# Tuning a minibinder against a bacterial zinc-ribbon protein

The target is a zinc-ribbon domain-containing protein from a Pseudomonadota bacterium, or possibly one domain of it: MIIECTNCQSRFKVDESKIGSKGSKFKCSKCDSIIVVPALKKAEDEVHHSMFKDKSDDQPASEAGRKKKIIVADDTSFFREMLKDIMTKEGYEVIVAENGEEALQKVKHELPDLDLLLLDMLMPKMDGFAVVRELKKGAMGKDLPILALSGVFKSEEDRERMKELGVAGYIDKDTPPEDILRRVNMILRPGEIT

The starting design is an 86-residue minibinder: GEADRLLAALDEVLDGPPSLEAFRRLKGIVDRAYALDPGDRILARFRELLHAAPDSEAEQTVRTARPFMHPDLRAILRRIARRERQ

Predicted complex (target, then binder):
Amino acid sequence: MIIECTNCQSRFKVDESKIGSKGSKFKCSKCDSIIVVPALKKAEDEVHHSMFKDKSDDQPASEAGRKKKIIVADDTSFFREMLKDIMTKEGYEVIVAENGEEALQKVKHELPDLDLLLLDMLMPKMDGFAVVRELKKGAMGKDLPILALSGVFKSEEDRERMKELGVAGYIDKDTPPEDILRRVNMILRPGEIT
Amino acid sequence: GEADRLLAALDEVLDGPPSLEAFRRLKGIVDRAYALDPGDRILARFRELLHAAPDSEAEQTVRTARPFMHPDLRAILRRIARRERQ
């Protein structure tokens, strides 16, 4: 099958046998972004697979009954509010932060009930790299998916720093909003298409 | 009609370089589009957000408007232009 990288729009041929029952992640060979390929139509019929348990049956229903919670950290008011509007319309709970220090404090406050951080890498006071480093030091923060927002990849050094930090993906801030939402949905709703 | 002129101006501003002038022109375009169809909720929200953005963010706001607003504004202005011709 042919897949398209949501970051650089390069197309790749992928063997369908390599797509697991819960979907698969592939690294784009051109931009190093993670391409999430959803499971082929079989996953809906599987209940409580031993290797991957559905949390709704093993825990009190609190996680199954709550909205997914997103923090959007960006210093540009227009972009921040547009993302908030889009994510709220999709059914997510959205908390905003205007700089890196605020982002870090709000993430720490919301953990472990925070599901995703959308993080501008070029913010004043504390840049996004510093925020990710601080979060990765903590036991609860190291597993938080972080979707990095960048206006420009500035250098090969910057790209290598992002790769070493282990963020969930990278989005150019010029990306159409429907594609940003698709990336968020792939992370937060990995068995759901459209 | 007026909607066709606004559509051409919108494309010129958003396809051109971001600047404080571009930001001010964009606000003017959206204000005039709002006057043509004040019941459109998307247009009202865009107008609100543009006016809340400070001049210090003008270039970034224009860069964001290109992917986030341009398609919707084009669709709205095209709809208004069709109405003007009927």

The site centers on a target helix that presents the hydrophobic side chains of Phe78, Phe79, Met82, Leu83 and Ile86, with acidic Glu81 and Asp85 alongside. Polar Asp75, Thr76 and Ser77 lead into this helix, and a second target segment, Asp174 to Ile180, lies nearby. The binder faces the site with its third and fourth helices and the loop between them.

All structures and binding outcomes here are computed predictions, not laboratory measurements. Each variant is built on the current lead, the best design so far, and compared with it.

## The loop facing the target's Ser77

What happens when the binder's loop takes P54E and E57L together? Predicted affinity falls sharply. In the starting design, Glu57 rests against the target's Thr76 and hydrogen-bonds to Ser77, including its backbone, while Pro54 only grazes Ser77. The variant cannot be placed on the target reliably. A leucine side chain cannot make those hydrogen bonds, though losing the proline may also matter.

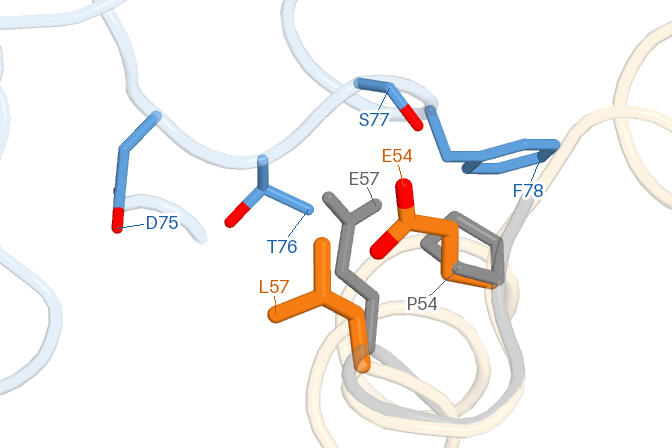
E57L and P54E, laid onto the earlier pose near target residues Asp75 to Phe78, with old side chains in gray, new ones in orange and the target in blue. Throughout, dashed lines are the polar contacts of just the one model drawn; only those that persist from model to model count as bonds in the text.

How does E57M fare alone? It is strongly disfavored by the calculation, again with no dependable binding geometry. Methionine is about as long as glutamate but lacks its carboxylate. Backbone NH groups at the start of a helix, where the target's Ser77 sits, often welcome an acidic partner, so reach alone is probably not enough.

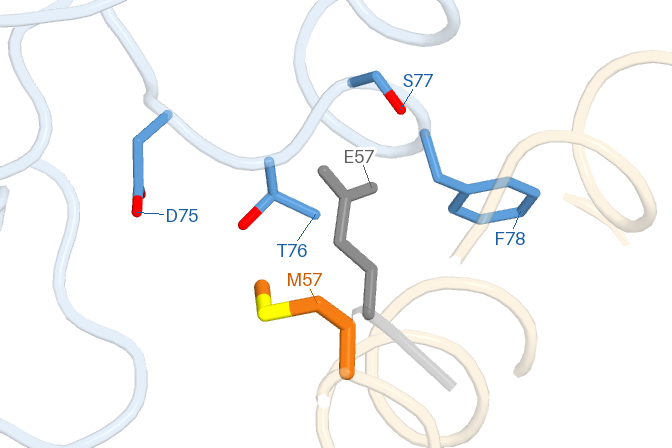
E57M beside the target's Asp75, Thr76, Ser77 and Phe78.

## Helix 4 and the loop before it

What about Q60E with F68W in the binder's fourth helix? The pair is expected to reduce affinity. Glu60 lies against the target's Thr76 as Gln60 does, and Trp68 meets the same hydrophobic pocket as Phe68: the target's Phe79, Met82, Leu83, Ile86, Pro177 and Ile180. The binder's Glu57 even adds packing against Ser77. These contacts do not explain the loss, which could come from the larger ring or the new charge near an acidic surface.

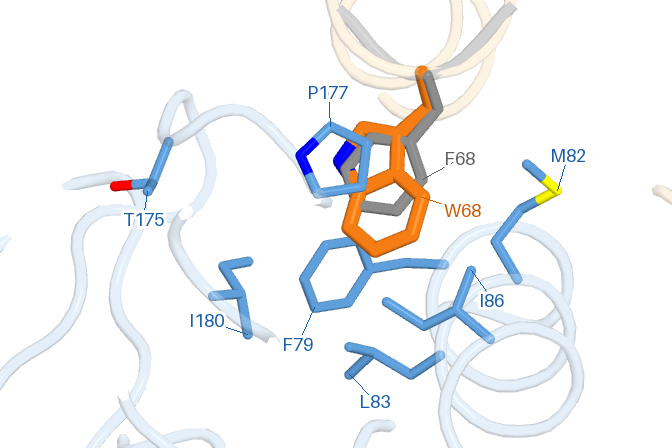
F68W among the target's Phe79, Met82, Leu83, Ile86, Pro177 and Ile180, with the old binder laid onto the new pose.

And Q60N with F68Y at the same positions? The predicted effect is negative, and the variant's position on the target is uncertain. Asparagine has less reach toward the target's Thr76, while tyrosine brings a hydroxyl to a largely nonpolar pocket. Either could be responsible.

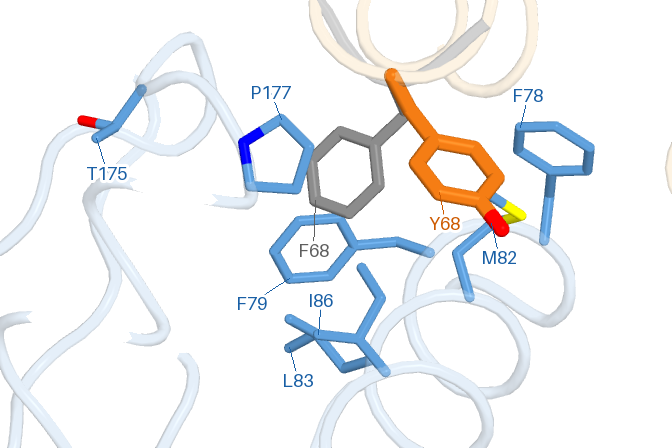
F68Y laid onto the earlier pose, near the target's Phe79, Met82, Leu83, Ile86 and Pro177.

Back in the binder's loop, what does P54Q do? Predicted affinity falls. Pro54 only brushes the target's Ser77, and Gln54 makes no lasting contact. So small a difference suggests an indirect role: proline restricts the backbone and may help shape the loop that carries the binder's Glu57.

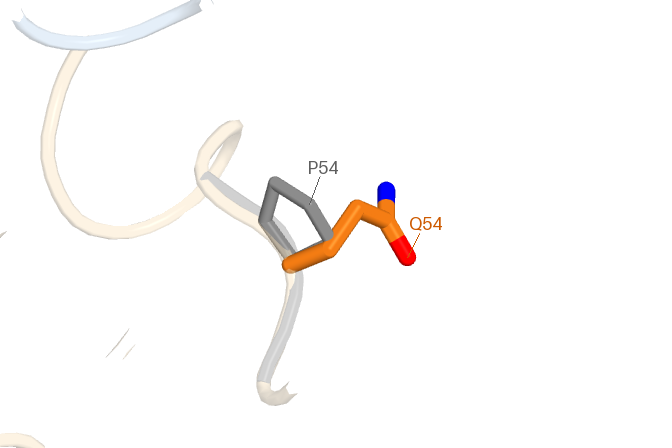
P54Q, with the old binder laid onto the new pose and no target residue close enough to draw.

## Helix 3 and the hydrophobic patch

How do L49M and L50F work together? They are expected to reduce affinity greatly. In the current lead, the binder's Leu49 sits against the target's Phe78, Glu81 and Met82, and Leu50 also touches Phe78. The variant yields no trustworthy complex. Both replacements are hydrophobic, so shape is the likelier problem, although their effects cannot be separated.

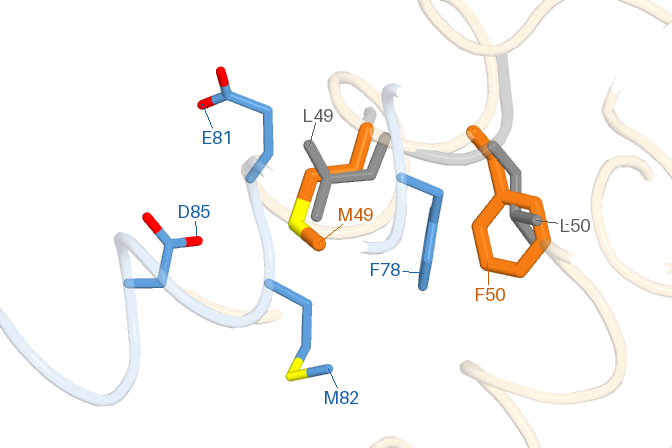
L49M and L50F near the target's Phe78, Glu81, Met82 and Asp85.

What comes of combining R5A with F46Y? This variant is disfavored by the calculation. Position 5, in the binder's first helix, has no persistent target contact as either arginine or alanine, and Tyr46 leans on the target's Met82 just as Phe46 does. The contacts leave the result unexplained. The added hydroxyl or an effect on the binder's own fold could be at work.

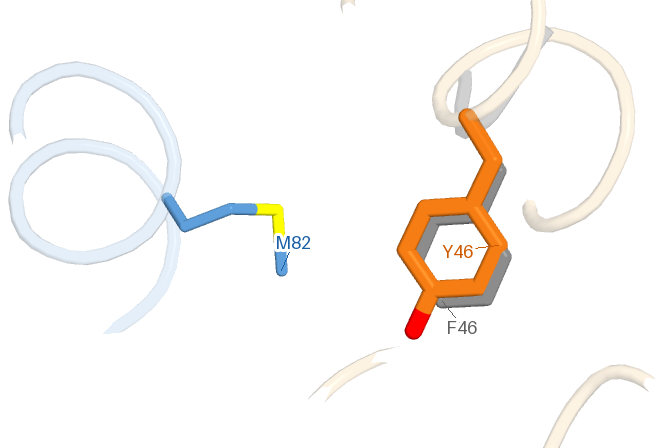
F46Y next to the target's Met82.

What if L50G removes a side chain altogether? The predicted effect is negative. The binder's Leu50 presses against the target's Phe78, which Gly50 scarcely reaches. Lost hydrophobic packing is a likely cause, and glycine's flexibility may also loosen the helix.

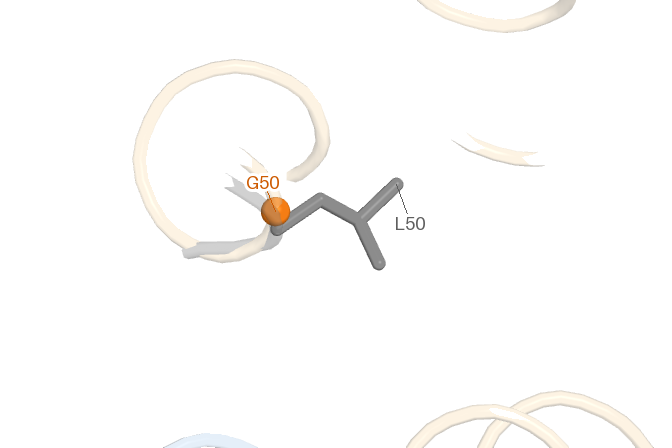
L50G, with the old binder laid onto the new pose and no target residue near enough to show.

Where does pairing F46K with F68I lead? Predicted affinity drops steeply, and no reliable binding mode emerges. Lysine puts a charge where the binder's Phe46 covers the target's Met82, and isoleucine offers a smaller, branched side chain to the pocket that holds Phe68. Two aromatic contacts change at once, so neither mutation can be singled out.

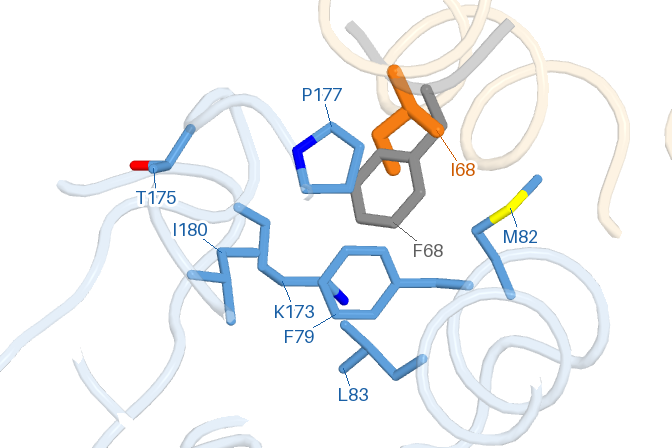
F68I with target residues including Phe79, Met82, Leu83, Pro177 and Ile180.

## Helix 4 beside the target's second segment

What is the effect of P67N with M69V, on either side of the binder's Phe68? The pair is expected to enhance affinity, and this variant becomes the current lead. Pro67 only skims the target from Asp174 to Pro177, whereas Asn67 packs against Asp174 and hydrogen-bonds to its backbone. Val69 keeps Met69's contact with the target's Phe78 and also touches Met82. An amide suits exposed loop backbone, and valine suits the nonpolar patch, so either or both may contribute.

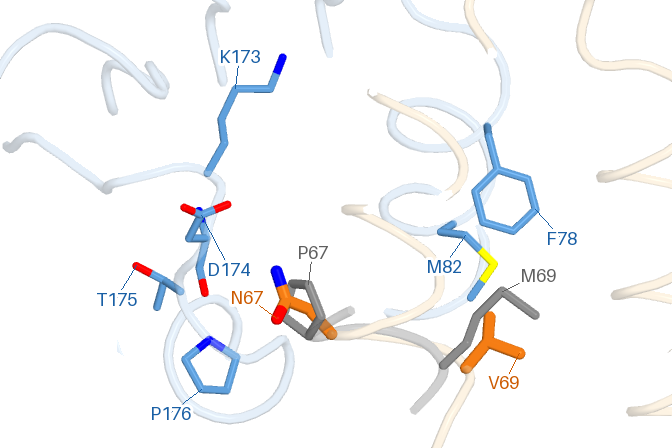
P67N and M69V with the target's Phe78, Met82 and Lys173 to Pro176.

How does the binder respond to A53K in its loop? The calculation strongly disfavors it. Ala53 makes only glancing contact with the target's Ser77, and the lysine variant has no dependable placement. A long, charged side chain may be hard to accommodate so near the start of the target helix.

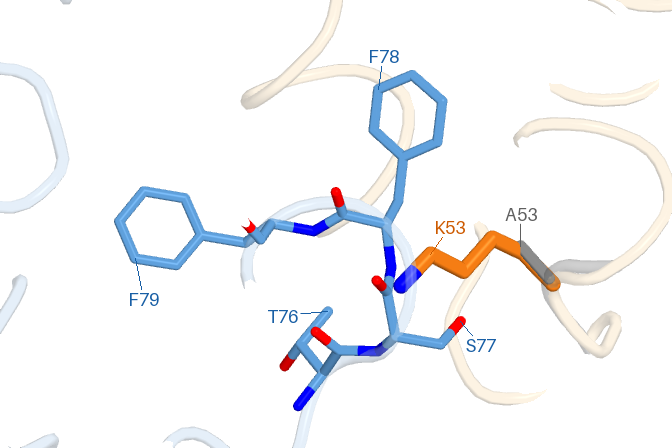
A53K laid onto the earlier pose, beside the target's Thr76, Ser77, Phe78 and Phe79.

What does H70R do in the binder's fourth helix? Predicted affinity rises, and the mutation joins P67N and M69V in the current lead. Neither histidine nor arginine contacts the target consistently, but the binder's Asn67 now packs against the target's Pro176. The benefit appears indirect: arginine may steady the helix, or its charge may complement the acidic residues around the site.

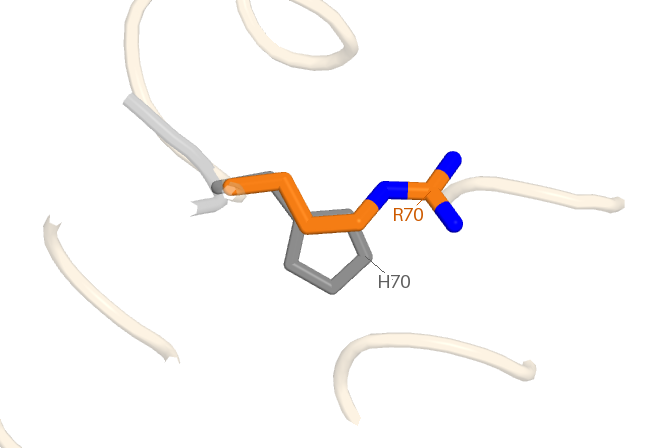
H70R, with no target residue close enough to draw.

How does the current lead take T64A together with F68I? The predicted effect is negative. Ala64 retains Thr64's contacts with the target's Phe78 and Phe79. In this lead, the binder's Phe68 touches Phe79, Met82, Leu83, Ile86 and Pro177. Ile68 keeps Met82 and Pro177 and picks up Phe78, but loses Phe79, Leu83 and Ile86. Poorer filling of the pocket is a plausible cause, though T64A may share in it.

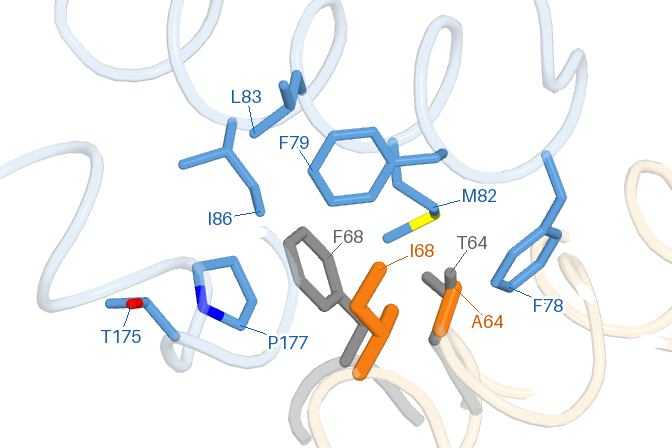
F68I and T64A with the target's Phe78, Phe79, Met82, Leu83, Ile86 and Pro177.

## The polar edge and the hydrophobic pocket

What follows from P54G and T61I? Predicted affinity falls. Gly54 gives up the proline's faint contact with the target's Ser77, while Ile61 lies against Phe78 as Thr61 does. Elsewhere, the binder's Phe68 gains contact with the target's Ile180, and Gln60 loses Thr76. A more flexible loop would fit the result for P54Q, but the isoleucine could matter too.

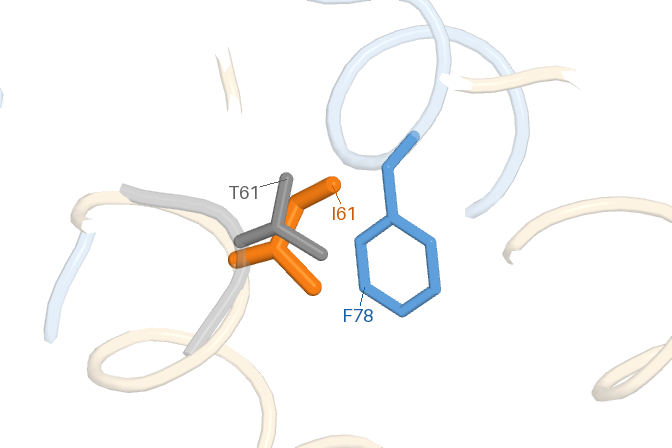
T61I beside the target's Phe78, with the old binder laid onto the new pose.

What happens with E57H and F68M together? The combination is disfavored by the calculation, and the binder shifts on the target. His57 still touches the target's Thr76 and hydrogen-bonds to the backbone of Asp75 and Ser77, but lacks Glu57's other contacts with Ser77. Met68 keeps Phe68's partners except for the target's Leu83. Both sites are altered, so the cost cannot be assigned to one.

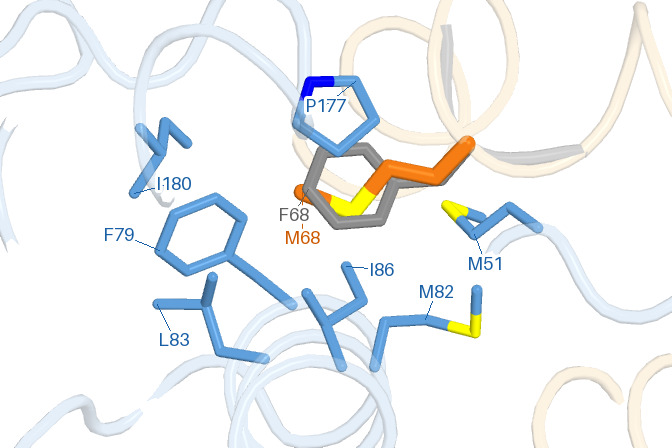
F68M among the target's Phe79, Met82, Leu83, Ile86 and Pro177, with the old binder laid onto the new pose.

What about shortening two of the binder's polar side chains with R45N and E57D? This is expected to reduce affinity substantially. Arg45 forms salt bridges with the target's Glu81 and Asp85, while neutral Asn45 manages only a hydrogen bond to Asp85. Asp57 keeps Thr76 and the bond to Ser77's backbone, but loses Glu57's further hydrogen bonding and packing with Ser77. Lost charge at one position and lost reach at the other are both plausible causes.

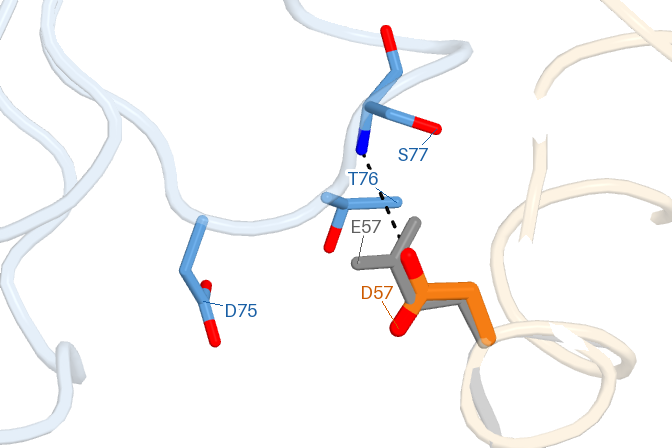
E57D near the target's Asp75, Thr76 and Ser77, with the old binder laid onto the new pose.

What does F68M do on its own? Predicted affinity falls a long way. Met68 touches the target's Phe79, Met82 and Pro177 but misses Leu83 and Ile86, suggesting that a flexible chain fills this pocket less well than a flat ring. The loss is larger than when E57H accompanies it, so the histidine or the shifted pose may partly compensate in that variant.

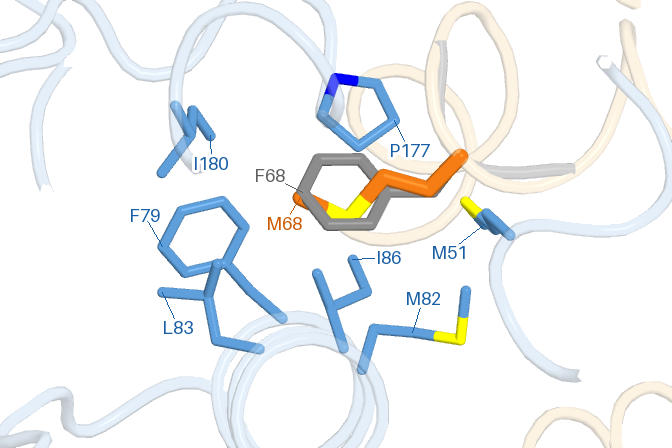
F68M alone near the target's Phe79, Met82, Leu83, Ile86 and Pro177, with the old binder laid onto the new pose.

## The interface as a whole

The best design carries P67N, M69V and H70R: GEADRLLAALDEVLDGPPSLEAFRRLKGIVDRAYALDPGDRILARFRELLHAAPDSEAEQTVRTARNFVRPDLRAILRRIARRERQ

The calculation strongly favors it over the starting design and models its interface with confidence.

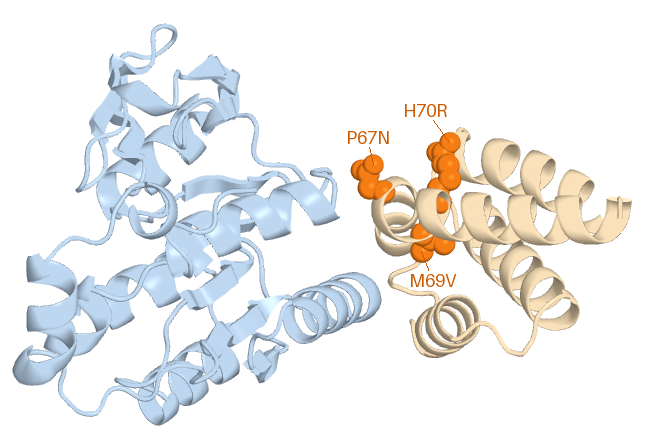
The final complex, with the target in pale blue, the binder in pale orange and side chains that differ from the start as orange spheres.

The predictions favor a hydrophobic center with well-fitted side chains. The binder's Phe68 occupies the pocket formed by the target's Phe79, Met82, Leu83, Ile86 and Pro177, and every variant replacing it fares worse, though only methionine is tested alone. The binder's Leu49, Leu50, Thr61, Thr64 and Val69 gather around the target's Phe78, while Phe46 covers Met82.

At the edges, the predictions favor polar groups with enough reach. The binder's Glu57 hydrogen-bonds to the target's Ser77, Gln60 rests on Thr76, Arg45 pairs with Glu81 and Asp85, and Asn67 bonds to the backbone of Asp174. Support for Gln60, Arg45, Asn67 and Val69 comes from paired mutations, so their individual value is less certain. Arg70 is favored even without a direct contact.

The calculations argue for keeping the binder's loop intact, with a small residue at 53 and proline at 54. They argue against a nonpolar side chain at 57, stripping the side chain from 50, and trading the phenyl ring at 68 for a flexible chain.